The target is a putative restriction endonuclease domain-containing protein from unclassified Chloroflexota.

Target sequence: MAVQIAPVRRQVKHWTYEEYRALPEDGNRYEVVEGELLMTAAPLIDHQRVSANLQFILETYIRANSWGTLFDAPVELYLDEKSFVEPDIVCVAQAHRGIIKKKNITGVPDLIVEILSPSTARYDRVIKMNAYARHQVPHYWIVDPEAKTLEAFEWEKGTYRLVAARAEEETFQPALFPSLTISLADLWK

Starting binder sequence: MEEIKKEAVEFFERVLEEIPPEYTGKDAEITSKALPKLAEAFAKDYGVEDDPEMKELLKEIKQ

A model of the two together, with the target as the first chain:
């Protein structure tokens, strides 16, 4: 029996900021990317430890150099009326501090870091990367605790260019933080 | 899905063409230690690790 399957367009509810703000505080992370709701469970222990280790390294540098301000989840980043996310780490340079509002960050930060979990990796690499590129976020890092890798992307000419990928015990010297050397071994401890 | 798979294959083909054997990417942008881990993670993340073309690319990368 041959059944002609017509393309079915997925009808997606476009989530508003007010609906997003009304979501429950139930231990899940909720994000809206291009109007679509993303729900992720509480992070695994490795995710939390990697985030804490990276935050320590970055915060130490940021304070020593008066570079700006670092925020971690559950900080809300409001990019536009269709995208409200809670990145694992957000860095805002001192010159751009005006985007830091009382309740959230409204605007384009200098760095977004996403630390992958098994439940989010495939979706986040496509949809979030495209959304951040559309908003011209200049630096985007993906840290994978399972693979023990860090990928650094820089926005250039409408898209992200992979400028560095490091693994395991290797070092990373981000241009965004001059003179900083990140030993990846310190992330996985 | 078909479009995402095509993008993944094209990305890895470009990576293979641009990466020197000992250090990868432009002026060591992707290290030789990071490359196979990255490729394996991308294939898994894009759901293409079982695609025959992707398997050949992963095999070449691990050499």
């Amino acid at each position: 029996m041959a059944v002609q399957i017509a393309p079915v367009r997925r009808q997606v509810k476009h989530w508003t900021y007010e609906e997003y703000r009304a979501l429950p505080e139930d231990g899940n992370r909720y994000e809206v990317v291009e109007g679509e709701l993303l729900m992720t469970a509480a992070p695994l222990i490795d995710h939390q430890r990697v985030s804490a280790n990276l935050q320590f390294i970055l915060e130490t540098y940021i304070r020593a150099n008066s570079w700006g301000t670092l925020f971690d989840a559950p900080v809300e980043l409001y990019l536009d009326e269709k995208s409200f996310v809670e990145p694992d780490i957000v860095c805002v340079a001192q010159a751009h501090r005006g985007i830091i509002k009382k309740k959230n960050i409204t605007g384009v930060p200098d760095l977004i870091v996403e630390i992958l979990s098994p439940s989010t990796a495939r979706y986040d690499r496509v949809i979030k990367m495209n959304a951040y590129a559309r908003h011209q976020v200049p630096h985007y890092w993906i840290v994978d605790p399972e693979a023990k890798t860090l990928e650094a992307f820089e926005w250039e000419k409408g898209t992200y260019r992979l400028v560095a990928a490091r693994a395991e015990e290797e070092t990373f010297q981000p241009a965004l933080f001059p003179s900083l050397t990140i030993s990846l071994a310190d992330l996985w401890k | 899905m078909e479009e995402i798979k095509k993008e993944a294959v094209e990305f890895f083909e470009r990576v293979l063409e641009e990466i020197p054997p000992e250090y990868t990417g432009k002026d060591a942008e992707i290290t030789s230690k990071a490359l196979p881990k990255l490729a394996e993670a991308f294939a898994k993340d894009y759901g293409v690790e079982d695609d025959p073309e992707m398997k050949e690319l992963l095999k070449e990368i691990k050499q």

The target site includes a helical face (A121 to N130), strands carrying T149, E151, F153 and T159 to A167, and acidic loop residues (E146, E168 to E170). All structures here are computer models, and every binding outcome is a prediction drawn from them. Each variant is built on the running best and compared with it. Residues belong to the binder unless marked as the target's.

Q: Loop residue E29 forms a salt bridge with target R161 and backbone hydrogen bonds with target A165 and R166. What does E29→L do?

A: Computed binding is essentially unchanged, and the starting design stays. The binder repositions, with leucine meeting target V163 and keeping the backbone bonds. Nonpolar contact may offset the lost bridge.

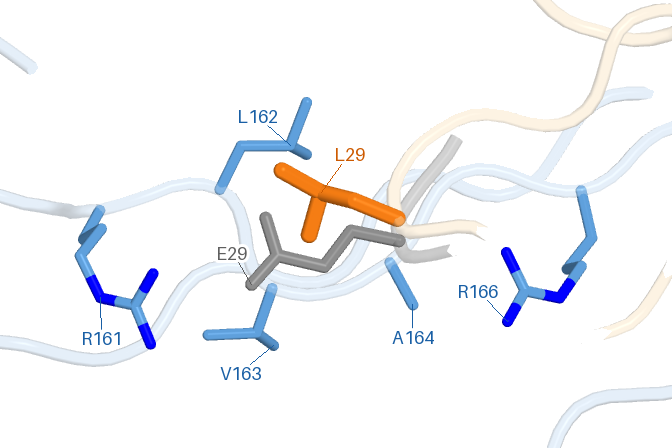
E29→L near target R161, V163 and R166, with the old side chain gray, the new one orange and target residues blue. Here and below, any dashes link polar atoms that lie close in one sampled model; the text counts only contacts that most of the models share.

Q: In helix 2, D45 touches target A121 and R122 and pairs with target R125, while loop residue G47 has no lasting contact. How does D45→G + G47→N fare?

A: It underperforms in silico and is dropped. No reliable complex emerges. Glycine may loosen the helix, or the loop may need its own glycine.

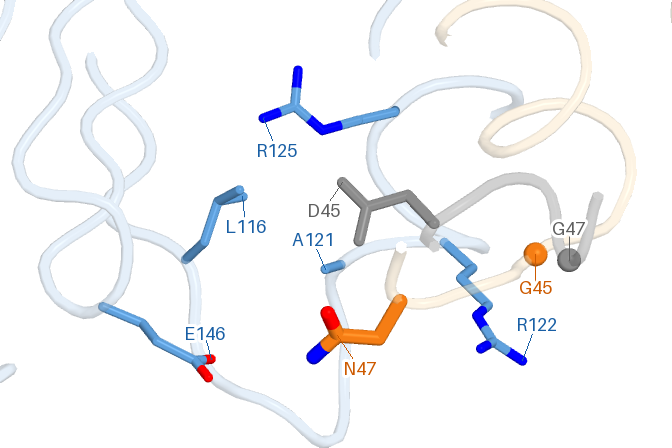
D45→G + G47→N, laid onto the earlier pose, near target A121, R122 and R125.

Q: In helix 2, K33 forms a salt bridge with target E169, and A34 rests against target A165 and R166. What about K33→E + A34→F?

A: Computed binding goes down, so both are discarded. The placement becomes uncertain. Glutamate may repel the acidic loop, and phenylalanine may crowd the strand.

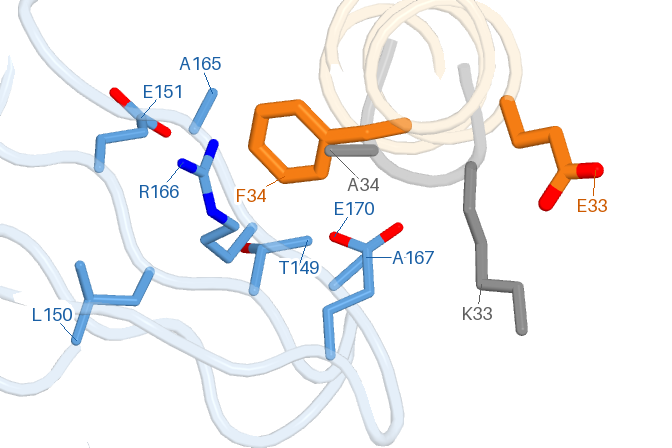
K33→E + A34→F near target A165, R166, A167 and E170.

Q: F11 in helix 1 makes no regular contact, and D45 pairs with target R125. What follows from F11→N + D45→T?

A: The variant is superior by the score and becomes the running best. The binder resettles, with T45 against target R125 and N11 still uninvolved. The salt bridge appears dispensable, though neither swap can be credited alone.

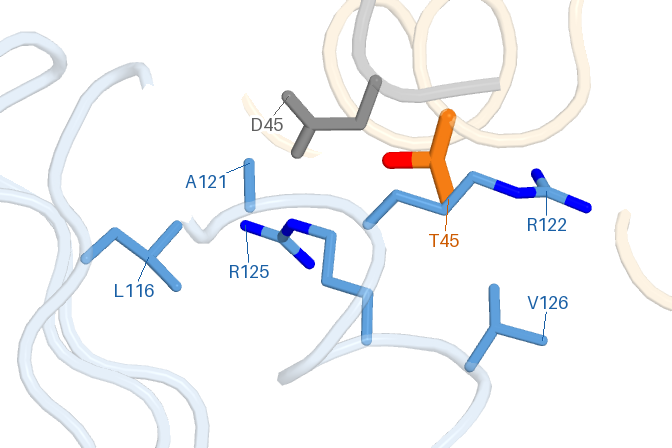
D45→T near target A121, R122 and R125.

Q: Y46 in helix 2 touches target V126. Does Y46→F matter?

A: The two are about level by the score, so tyrosine stays. Phenylalanine lies against target R122, R125 and V126, suggesting that the ring suffices without its hydroxyl.

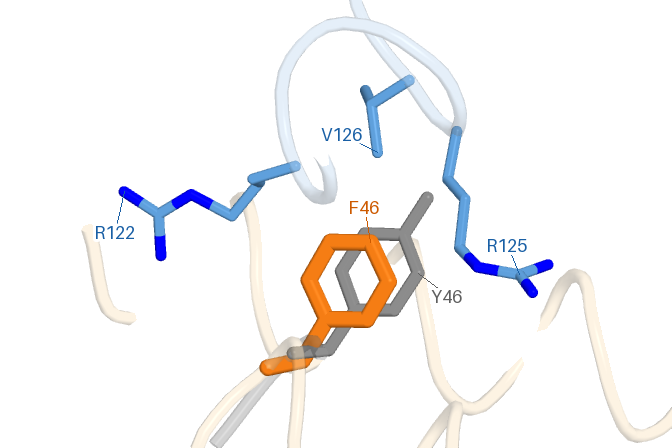
Y46→F near target R122, R125 and V126, with the old binder laid onto the new pose.

Q: Loop residue T31 shares a backbone hydrogen bond with target A165, touches target R166 and hydrogen-bonds to target E170. What does T31→I do?

A: Computed binding goes down sharply, and threonine is kept. The model finds no dependable arrangement. Isoleucine is similarly branched but lacks the hydroxyl that probably anchors this loop.

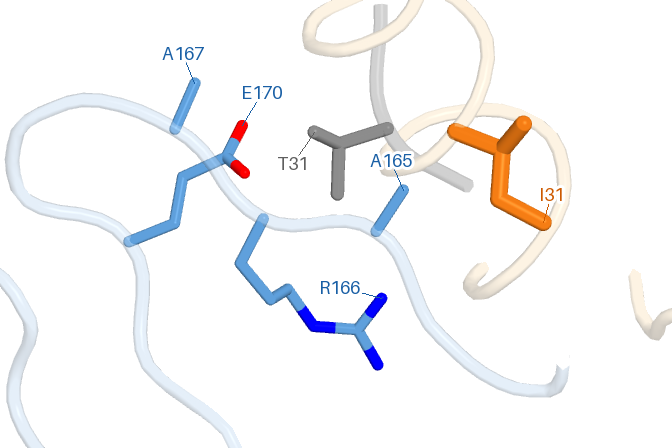
T31→I near target A165, R166 and E170.

Q: Loop residue I30 rests on target L162 and A165, and L38 in helix 2 touches target E151. How does I30→L + L38→F compare?

A: It is far inferior by the score and is set aside. No trustworthy fit results. The ring may be too bulky, or leucine may be the wrong shape for the strand surface.

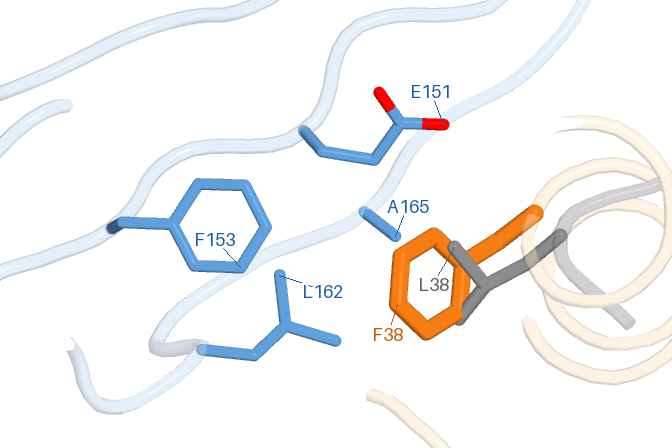
L38→F near target E151, F153, L162 and A165.

Q: L38 still touches target E151. What about L38→I alone?

A: It strongly outperforms in silico and becomes the running best. Isoleucine reaches target T149 as well as E151. As the binder shifts, I30 gains target A164, A34 gains target A167, and E29 pairs with target R166. Branching nearer the backbone may seat the helix more closely.

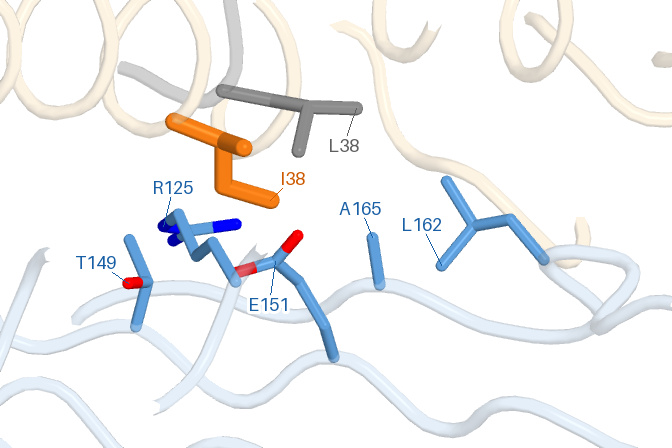
L38→I near target T149, E151 and L162.

Q: T31 bonds to target A165 and E170, while Y46 now touches target R122, R125 and V126 and hydrogen-bonds to that R122's backbone. What comes of T31→F + Y46→W?

A: The pair is computed to be highly unfavorable and is dropped. Its placement is unresolved. Losing the threonine hydroxyl again is a plausible cause, although tryptophan's bulk may contribute.

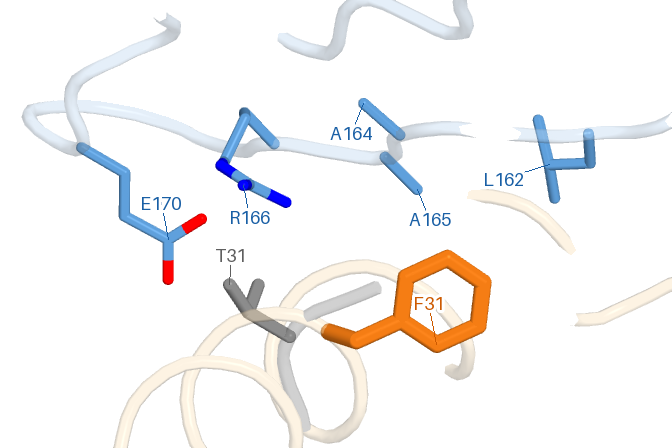
T31→F near target A165, R166 and E170.

Q: M1, at the binder's tip, has no stable contact, and Y46 lies against the target helix. How does M1→D + Y46→F fare?

A: Computed binding goes up, and both are carried forward. D1 grazes target R122, while F46 keeps the ring contacts without the hydrogen bond. Since Y46→F was neutral earlier, attraction between aspartate and arginine may help, but the background has also changed.

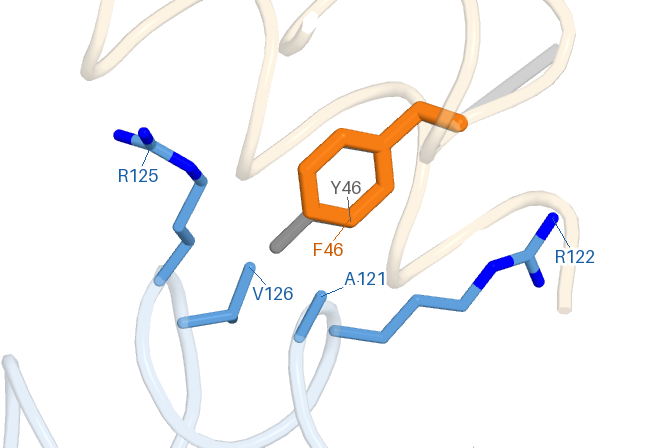
Y46→F near target R122, R125 and V126.

Q: E29 pairs with target R166, and A41 in helix 2 only brushes target D144 and A147. What does E29→R + A41→K do?

A: The variant outperforms in silico and takes over as the running best. K41 forms salt bridges with target D144 and E146. R29 loses the pairing but meets target V163 and retains its backbone bond to target A165. Lysine's match to the acidic patch is a likely, though unisolated, reason.

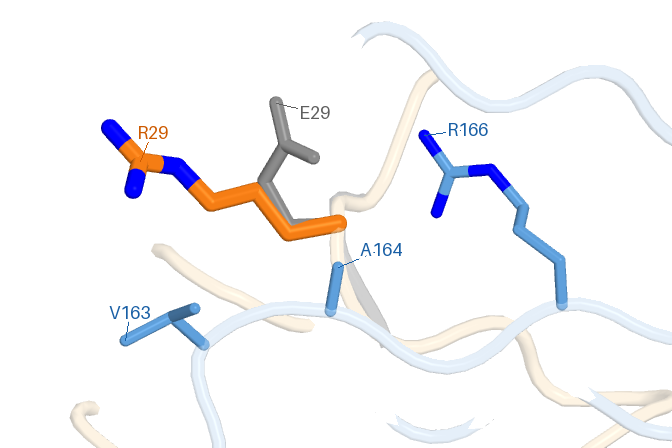
E29→R near target V163, A164 and R166.

Q: E18 in helix 1 skims target T159 and R161, and loop residue Y23 leans on target V163. What about E18→A + Y23→H?

A: It is markedly inferior by the score and is rejected. A18 only brushes target R161, H23 disengages, and R14 loses contacts with target T159 and Y160. Helix 1 may be dislodged, through either swap.

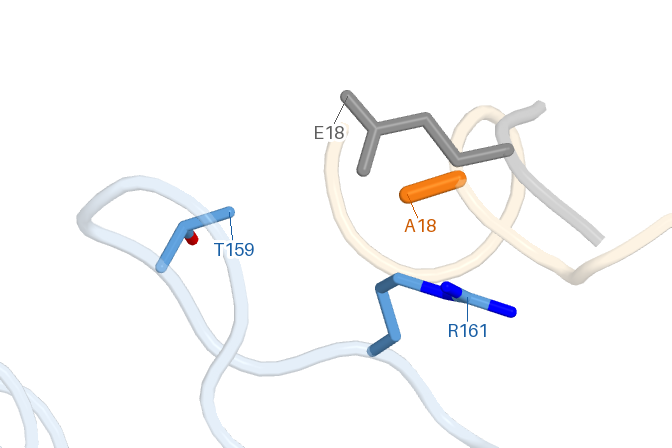
E18→A near target T159 and R161.

Q: With Y23 still against target V163, what does Y23→A do?

A: Computed binding holds about steady, and the running best stands. Alanine scarcely reaches target V163, while K37 gains a backbone partner in target A147. The ring seems dispensable, so the previous loss more likely reflects E18→A or histidine itself.

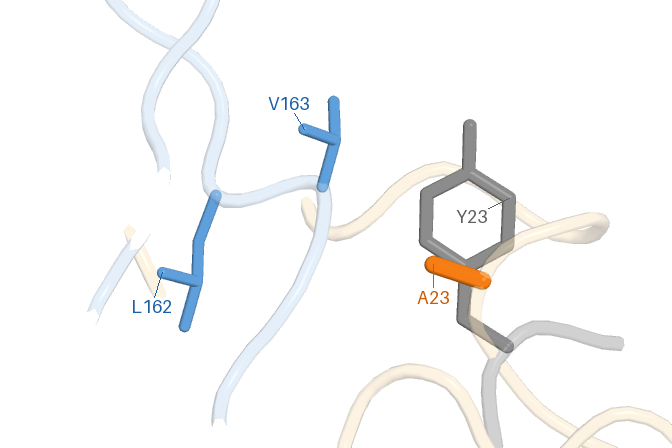
Y23→A near target L162 and V163.

Q: R14 in helix 1 hydrogen-bonds to target T159 and the backbone of target Y160. How does R14→Y compare?

A: It underperforms badly in silico, so arginine stays. Tyrosine finds no lasting partner, and E7 and Y23 also lose their contacts. Arginine's long reach and hydrogen-bond donors probably position helix 1.

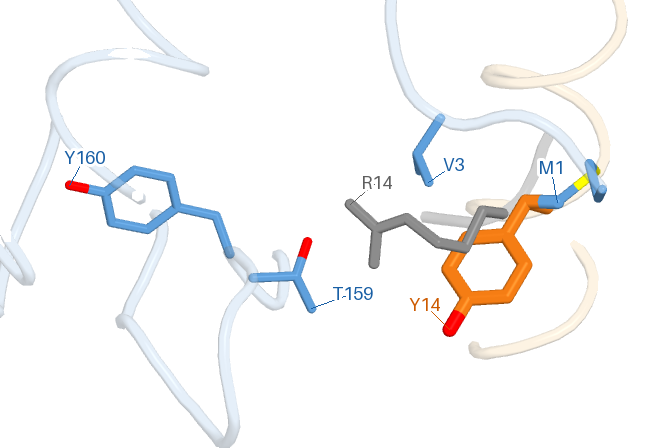
R14→Y near target M1, V3, T159 and Y160.

Q: E7 in helix 1 touches target V126 and hydrogen-bonds to target N130. What follows from E7→Q?

A: The swap is computed to be unfavorable and is not kept. Glutamine only skims both residues, perhaps because its neutral amide accepts hydrogen bonds less strongly than a carboxylate.

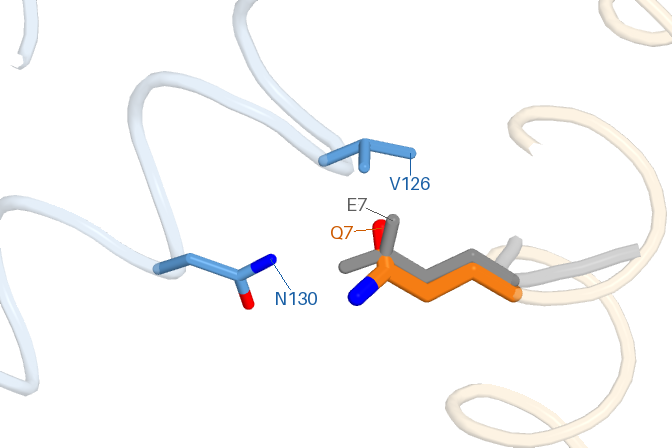
E7→Q near target V126 and N130.

Q: R14 bonds to target T159 and Y160, and F42 in helix 2 rests on target R125. What about R14→Y + F42→I?

A: Computed binding goes down, and the pair is dropped. Y14 now meets target M129 and F153, and I42 still touches target R125, but T45 loses a backbone bond to target R122. The new packing apparently cannot replace the lost hydrogen bonds.

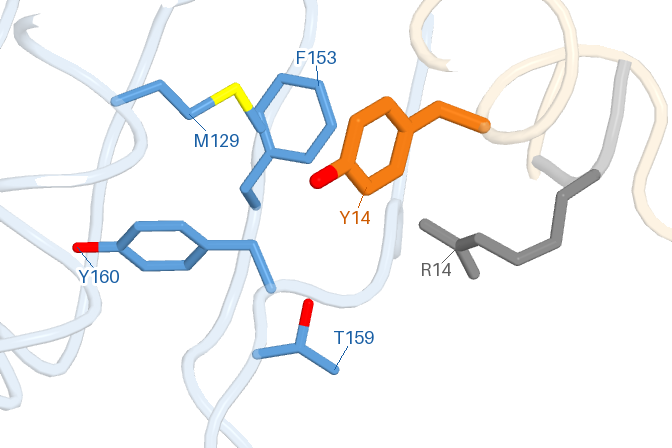
R14→Y near target M129, F153, T159 and Y160, with the old binder laid onto the new pose.

Q: F42 touches target R125, while loop residue V48 has no regular partner. How does F42→I + V48→I fare?

A: It is inferior by the score and is discarded. I42 keeps the contact and I48 gains none. E7 trades target N130 for a salt bridge with target R122, and R14 leaves target T159 for M129. The contacts do not show which swap disturbs helix 1.

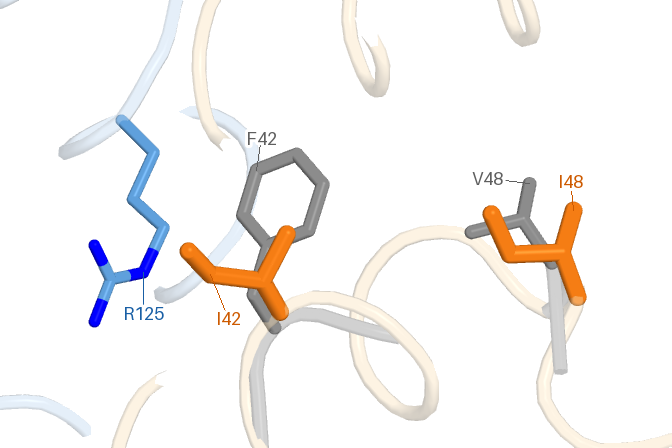
F42→I + V48→I near target R125.

Q: E7 bonds to target N130, and loop residue I19 grazes target L162. What does E7→H + I19→F do?

A: Computed binding goes down steeply, and neither is retained. Both new residues lose touch with the target, and R14 and V15 shed contacts too. Losing the carboxylate may again matter, as may the added bulk.

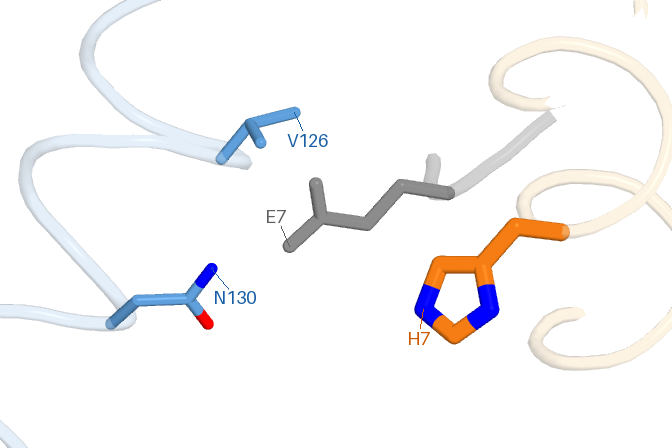
E7→H near target V126 and N130.

The best design overall carries M1→D + F11→N + E29→R + L38→I + A41→K + D45→T + Y46→F. It far outperforms the start in silico, with a confidently modeled interface.

Final binder sequence: DEEIKKEAVENFERVLEEIPPEYTGKDARITSKALPKIAEKFAKTFGVEDDPEMKELLKEIKQ

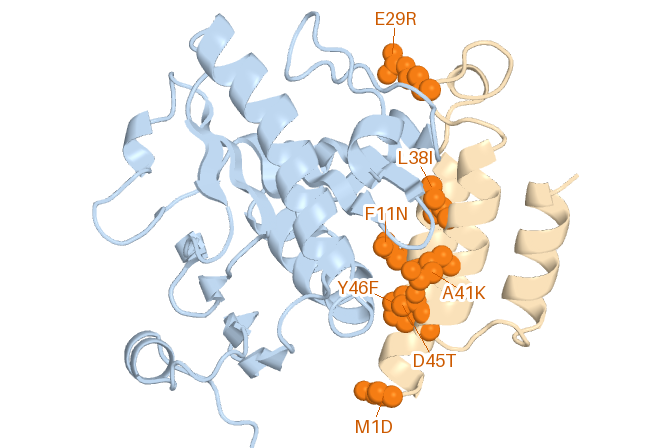
The final complex, with the target pale blue, the binder pale orange and side chains that differ from the start as orange spheres.

The predictions favor a binder loop whose backbone bonds to target A165, with I30 against target L162 and the T31 hydroxyl beside target E170. Position 29 tolerates varied side chains. Along helix 2, they favor small A34, branched I38 against target T149 and E151, and lysines at 33, 37, 41 and 44 facing the target's acidic residues. F42, T45 and F46 cover the target helix around R122 to V126. In helix 1, they favor a carboxylate at 7 for target N130 and arginine at 14 for target T159 and Y160.

They disfavor a nonpolar residue at 31, tyrosine at 14 and glutamine at 7. More tentatively, since these swaps come only in pairs, they argue against an acid at 33, rings at 34 or 38, isoleucine at 42 and glycine at 45.